The target is the DUF3841 domain-containing protein from Paenibacillus vulneris.

Target sequence: MIIIRYWTIQTVEAWNEFSSLGYLIGSSVYAGFKNEYHWMMDQMKKRLVNYSGEYPIWVSLQEFNSLDVSGYVTGKQYVKLELEIDNQDVLVSNFSKWNECVLNNLCFFDSEQEEYIYQFAEDEGLDKEDFKKLTWERIFDPSRFGNSVLQGTTGKVDTDKVKNVEYFVAR

Starting binder: ELEELFERLGELFSLISGMDPEAREVIEKALSEQLPGFLAIIIAILSSPDATKKKERKLIKAFRKFNIYVAFKINIYYHFF

All structures and binding effects here are computed predictions, not experimental findings.

## Candidate 1

The binder mutations are Glu22→Asp + Phe72→Met + Tyr78→Arg. The old residues touch target Val73, Phe95 and the Tyr30/Gly32 loop, respectively. Against the starting design, this set likely wins on predicted binding, and it carries forward.

Asp22 adds a salt bridge to target Lys76, flexible Met72 reaches target Asn99 as well as Phe95, and Arg78 hydrogen-bonds to the target's Tyr30 backbone. Any of these could contribute.

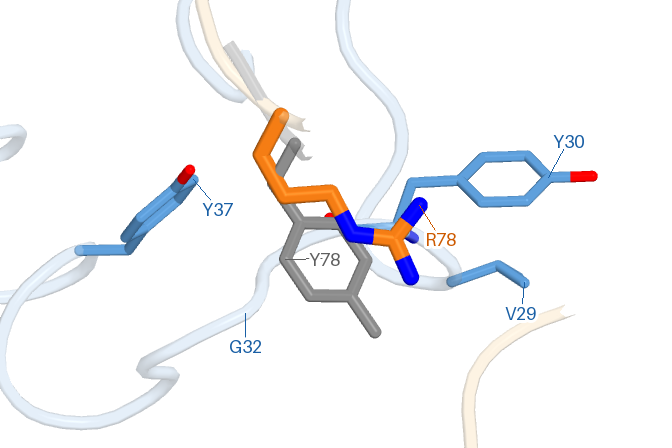
Tyr78→Arg, with the old side chain gray, the new one orange, and target residues including Tyr30 and Gly32 blue. These views use one predicted model apiece and draw its polar contacts as dashes; only those that persist from model to model count as bonds in the text.

## Candidate 2

Leu15→Met + Asp22→Ser + Phe81→Trp changes a contact with target Gly32 and Phe33, the Lys76 salt bridge, and a terminal ring grazing target Ile9 through Thr11. In a word, the prediction is worse.

Met15 keeps the same partners and Trp81 rests against target Thr11, but neutral Ser22 loses the bridge, a plausible cost.

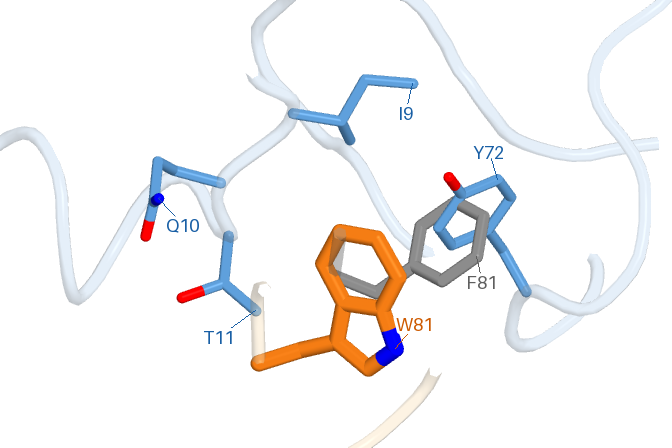
Phe81→Trp near target Gln10 and Thr11, with the old binder overlaid on the new pose.

## Candidate 3

Next is Arg57→Met + Arg64→Glu. Arg57 only brushes target Glu112, while Arg64 pairs with target Glu100 and Glu114 and hydrogen-bonds to the Phe109 backbone. Modelled affinity probably sinks below the best design so far.

Met57 finds no lasting partner, and Glu64 keeps just a hydrogen bond to target Ser111. Putting a carboxylate among acidic residues probably hurts.

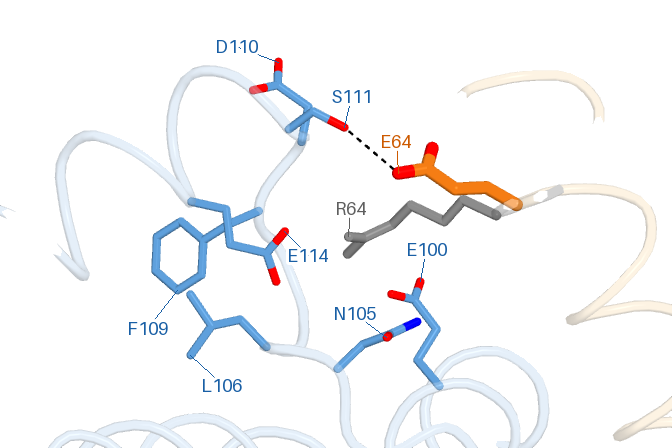
Arg64→Glu beside target Glu100, Ser111 and Glu114.

## Candidate 4

Tyr77→Trp + Arg78→Lys replaces a ring skimming target Gly71 and the hydrogen-bond donor to target Tyr30. Against the best design so far, the pair likely ties on predicted binding and is not kept.

Trp77 stays peripheral and Lys78 makes the same backbone bond, which may explain the tie.

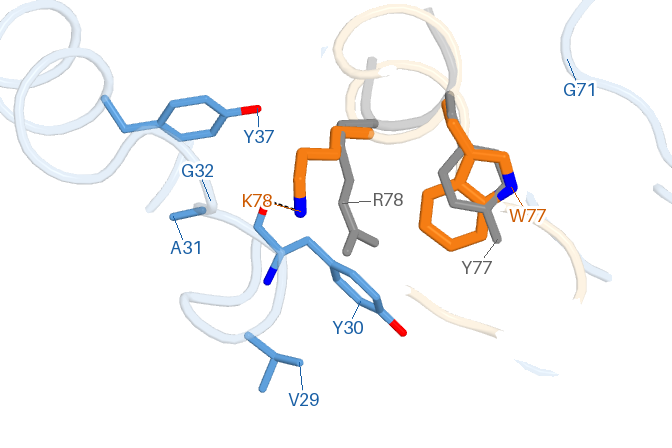
Tyr77→Trp + Arg78→Lys near target Tyr30 and Gly71.

## Candidate 5

In Arg8→Lys + Phe81→Arg, the old arginine lies against target Leu103 and the phenylalanine sits loosely by target Ile9 through Thr11. I'd sum up the prediction as better, and both mutations carry forward.

Lys8 keeps its contact. Arg81 forms a salt bridge with target Glu17, lies against Phe18 and Tyr30, and uses its backbone to hydrogen-bond with target Gln10 and Thr11. An anchored terminus is a tempting explanation, but neither mutation is tested alone.

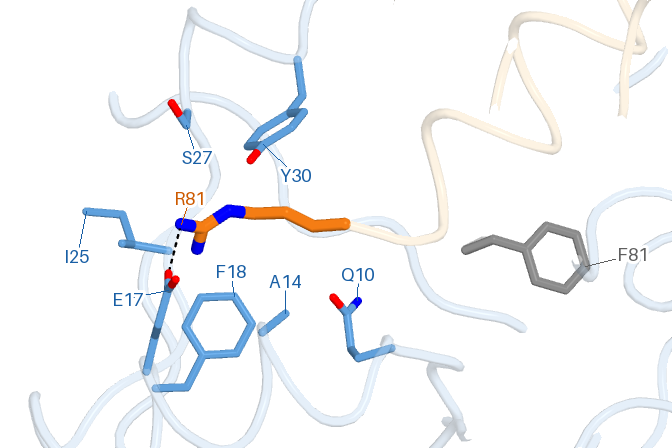
Phe81→Arg near target Glu17, Phe18 and Tyr30, with the old binder overlaid on the new pose.

## Candidate 6

Ala71→Val + His79→Asn alters an alanine touching target Leu103 and a histidine against target Trp58 and Phe95. Computed affinity probably falls below the best design so far.

Val71 adds target Asn99 and Val102, but Asn79 leaves both aromatic rings. Losing that ring packing may outweigh the added contacts.

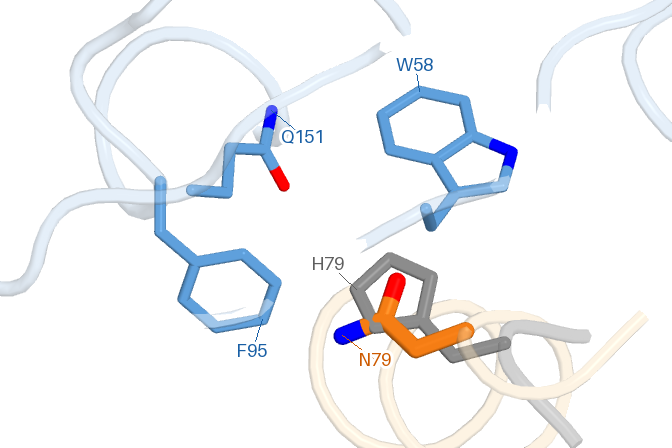
His79→Asn beside target Trp58, Phe95 and Gln151.

## Candidate 7

Here we have Met19→Tyr + Tyr77→Phe + His79→Asn. Of the old residues only His79 is well engaged, with target Trp58 and Phe95. Against the best design so far, this likely loses heavily on predicted binding.

The new rings make only glancing contact. Asn79 hydrogen-bonds to target Thr8 and the Trp58 backbone, but binder Ile76 loses target Leu67 and Phe95. The polar bonds seem a poor trade for nonpolar packing.

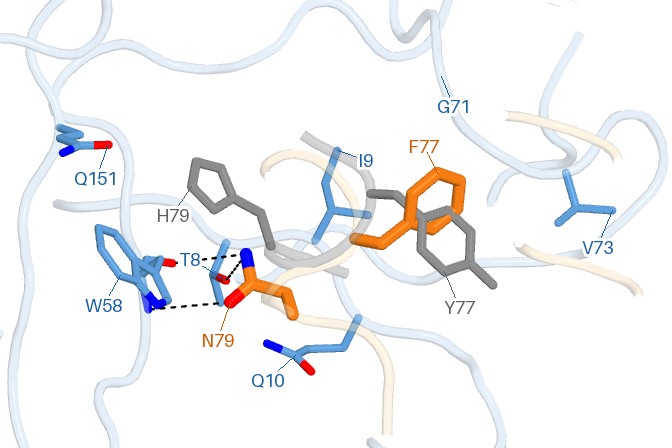
Tyr77→Phe + His79→Asn near target Thr8, Trp58 and Gly71.

## Candidate 8

Leu15→Ile + Arg81→Met changes a contact with target Phe33 and the terminal network around target Glu17. In a word, the prediction is neutral, so neither is kept.

Ile15 touches target Gly32 and Phe33, while Met81 loses the salt bridge and backbone bonds. The contacts don't explain the tie, which cautions against calling Arg81 essential.

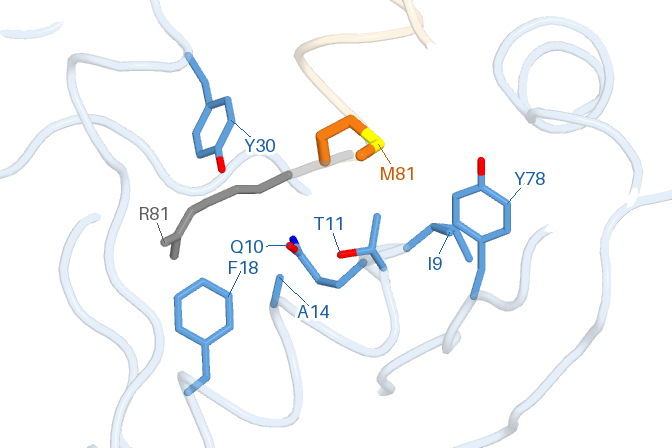
Arg81→Met near target Gln10, Thr11 and Phe18.

## Candidate 9

Asp20→Pro + Ala23→Val replaces two residues with no consistent target partner. Expected affinity probably drops below the best design so far.

Pro20 meets target Tyr30 and Val23 stays unengaged, while binder Asp22 and Val26 lose their packing with target Val73 and Gly71, respectively. The mutations may disturb how the binder's second helix sits.

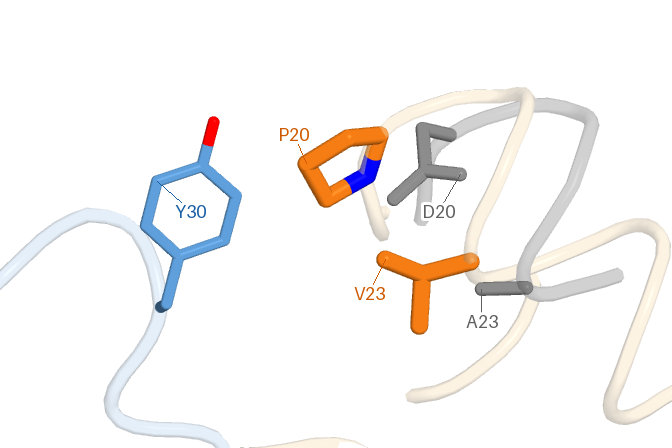
Asp20→Pro + Ala23→Val with target Tyr30.

## Candidate 10

Arg64→Ser + Asn75→Phe + Arg81→Tyr swaps two salt-bridging arginines and an asparagine that touches target Phe33 and hydrogen-bonds to Asn99. Against the best design so far, it likely loses by a wide margin on modelled binding.

Phe75 contacts many target aromatics, including Tyr37, Trp58 and Trp98, but Ser64 and Tyr81 hardly engage and the binder shifts position. Lost charge pairing and added bulk are both suspects.

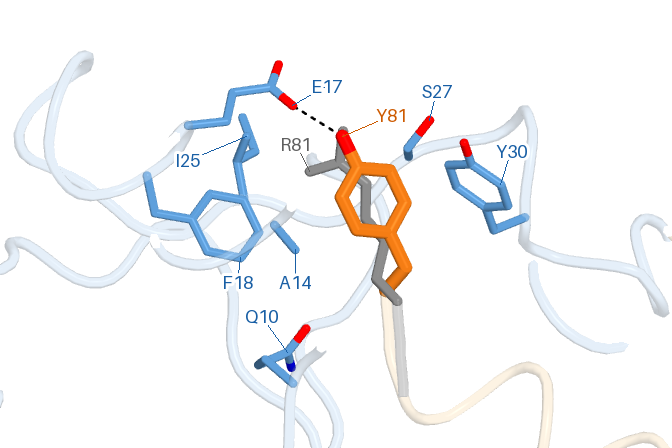
Arg81→Tyr near target Gln10, Glu17 and Ser27.

## Candidate 11

Met72→Phe + Arg78→Tyr restores two starting residues. Met72 touches target Phe95 and Asn99, and Arg78 touches target Tyr30 and Gly32. My one-word summary of the prediction is worse.

Phe72 loses target Asn99, while Tyr78 keeps the same neighbours. This suggests that at least one of Met72 and Arg78 helps, without showing which.

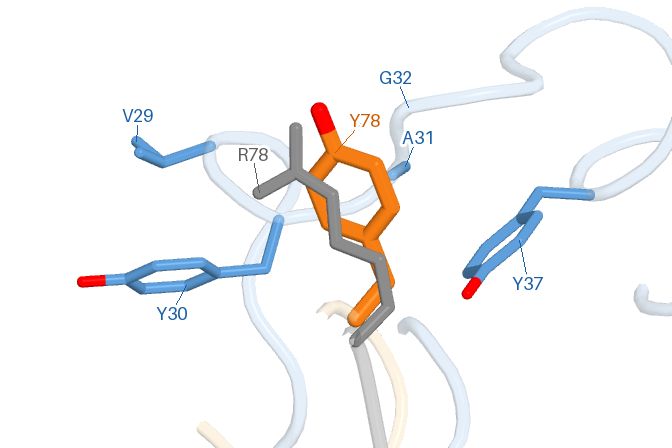
Arg78→Tyr beside target Tyr30 and Gly32.

## Candidate 12

Asn75→Glu + Ile76→Lys + His79→Asn changes residues facing target Phe33/Asn99, Leu67/Phe95 and Trp58/Phe95, respectively. Predicted affinity probably sinks far below the best design so far.

Glu75 hydrogen-bonds to target Tyr37 and Trp98, and Asn79 to target Gln10 and Trp58, but Lys76 gives up the hydrophobic contacts. Stripping water from a charge among aromatic rings may cost more than the new bonds repay.

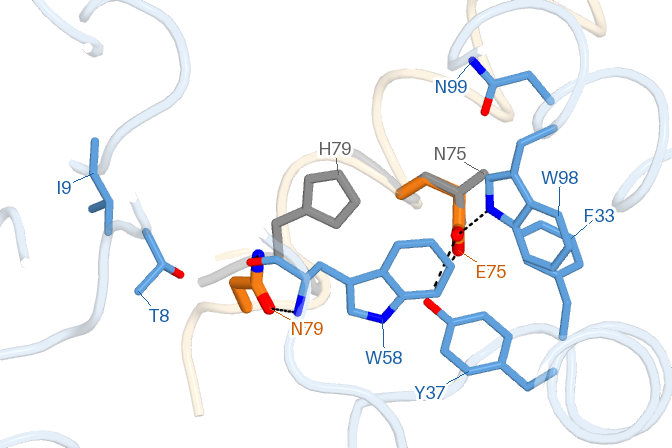
Asn75→Glu + His79→Asn among target Tyr37, Trp58 and Trp98.

## Candidate 13

In Met72→Asp + Phe80→Trp, the methionine starts against target Phe95 and Asn99, and the phenylalanine against target Ile9, Asp68, Gly71 and Tyr72. The pair likely loses to the best design so far on computed binding.

Asp72 hydrogen-bonds to target Asn99 but leaves Phe95, while Trp80 moves toward target Trp58 through Ser60. Either the lost nonpolar contact or the relocated ring could be responsible.

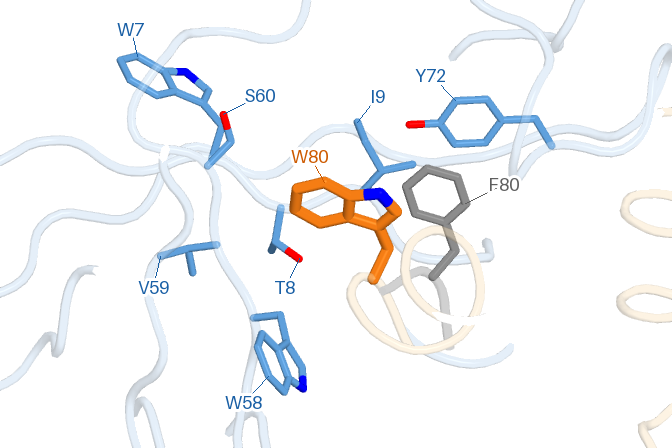
Phe80→Trp near target Ile9, Trp58 and Tyr72.

## Candidate 14

Leu15→Val + Lys73→Glu + His79→Phe changes contacts with target Phe33, Ser70 and Trp58/Phe95, respectively. In short, the prediction is much worse.

Val15 trades target Phe33 for Gly32, Glu73 loses the Ser70 hydrogen bond, and Phe79 keeps target Trp58 but trades Phe95 for Val59. A ring alone may not substitute for histidine, though the other mutations cloud that inference.

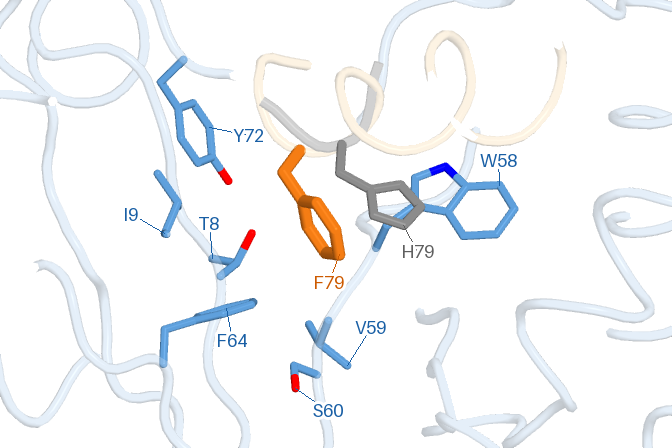
His79→Phe near target Trp58 and Val59.

## Candidate 15

Arg64→His + Arg78→Leu replaces the partners of target Glu100/Glu114 and Tyr30/Gly32. Modelled affinity probably stays level with the best design so far, which remains unchanged.

His64 hydrogen-bonds to target Glu100, and Leu78 lies against target Tyr30 and Phe33. The new hydrophobic contact may offset the missing salt bridges, or those bridges may matter less than they appear to.

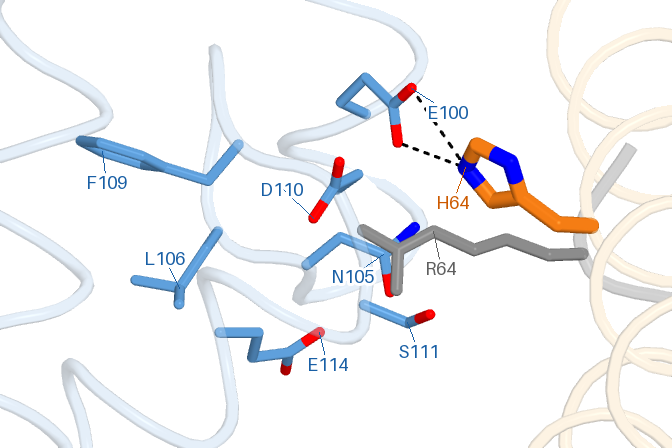
Arg64→His beside target Glu100 and Glu114.

## Candidate 16

Val26→Ala + Arg64→Lys + His79→Asn alters contacts with target Gly71/Val73, the acidic patch and Trp58/Phe95, respectively. Against the best design so far, it likely loses badly on predicted binding.

On the target, Ala26 retains only Val73, Lys64 only Glu114, and Asn79 only Trp58. Thinning three sites at once probably adds up.

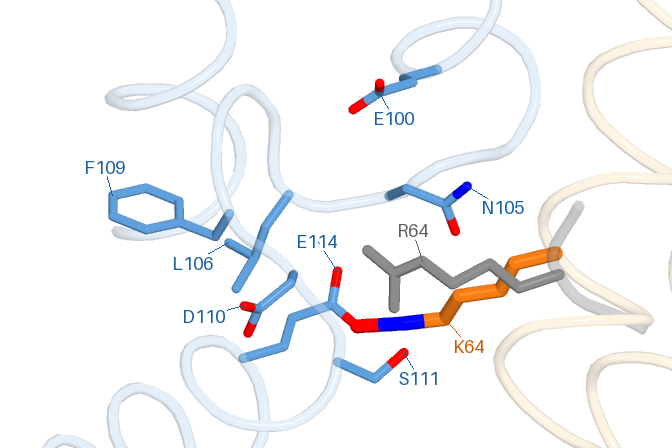
Arg64→Lys near target Glu100, Phe109 and Glu114.

## Candidate 17

Val26→Ala + Lys73→Glu + Asn75→Gln changes the packing against target Gly71/Val73 and the hydrogen-bond partners of target Ser70 and Asn99. I'd sum up this prediction as far worse.

Gln75 bonds to both target Trp98 and Asn99, but Glu73 disengages, Ala26 trades target Gly71 for Tyr72, and binder Ile76 loses target Leu67. These scattered losses may outweigh the extra bond.

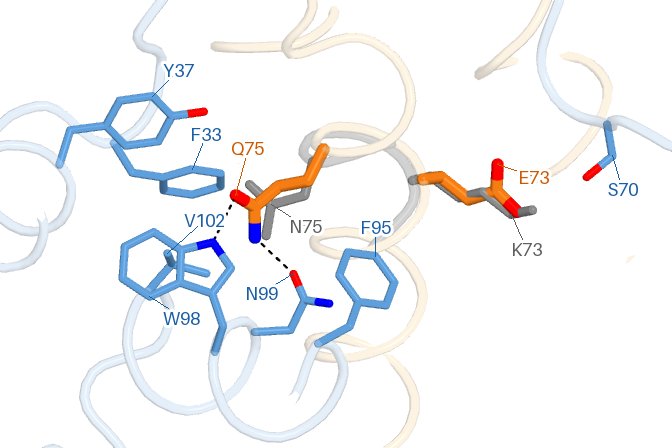
Lys73→Glu + Asn75→Gln near target Ser70, Trp98 and Asn99.

## What this target wants

The best design overall combines candidates 1 and 5, giving Arg8→Lys + Glu22→Asp + Phe72→Met + Tyr78→Arg + Phe81→Arg.

Final sequence: ELEELFEKLGELFSLISGMDPDAREVIEKALSEQLPGFLAIIIAILSSPDATKKKERKLIKAFRKFNIYVAMKINIYRHFR

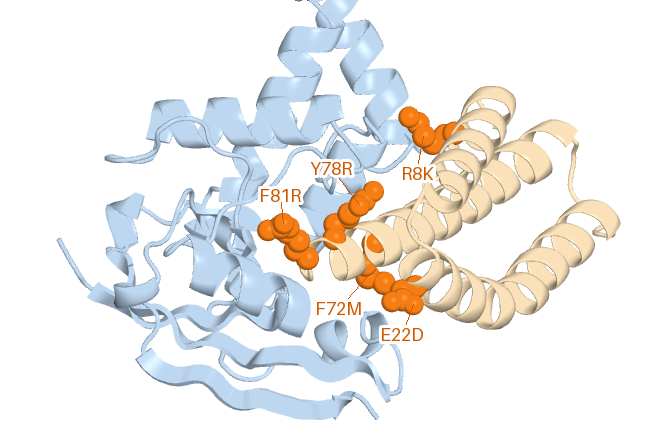
The final complex, with the target pale blue, the binder pale orange and the mutated side chains as orange spheres.

The binder's third helix carries most of the interface. The predictions favor compact polar Asn75 and His79 against the target's aromatic rings, surrounded by nonpolar side chains: binder Met72 and Ile76 on target Phe95, binder Leu12, Leu15 and Ile74 on target Phe33, and binder Ile68 and Ala71 on target Leu103. Just beyond that helix, binder Phe80 rests against target Ile9 and Tyr72.

At the edges they favor complementary charges, with binder Asp22, Arg64 and Arg81 facing target Lys76, Glu100/Glu114 and Glu17, plus binder Lys73 donating a hydrogen bond to target Ser70. There is some latitude, since binder His64, Lys78, Leu78 and Met81 each appear in a tie.

They argue against acidic residues at binder positions 64, 72 and 73, and against replacing Asn75 or His79. Every such candidate fares worse, even when it adds hydrogen bonds or aromatic contacts, although each also carries other mutations.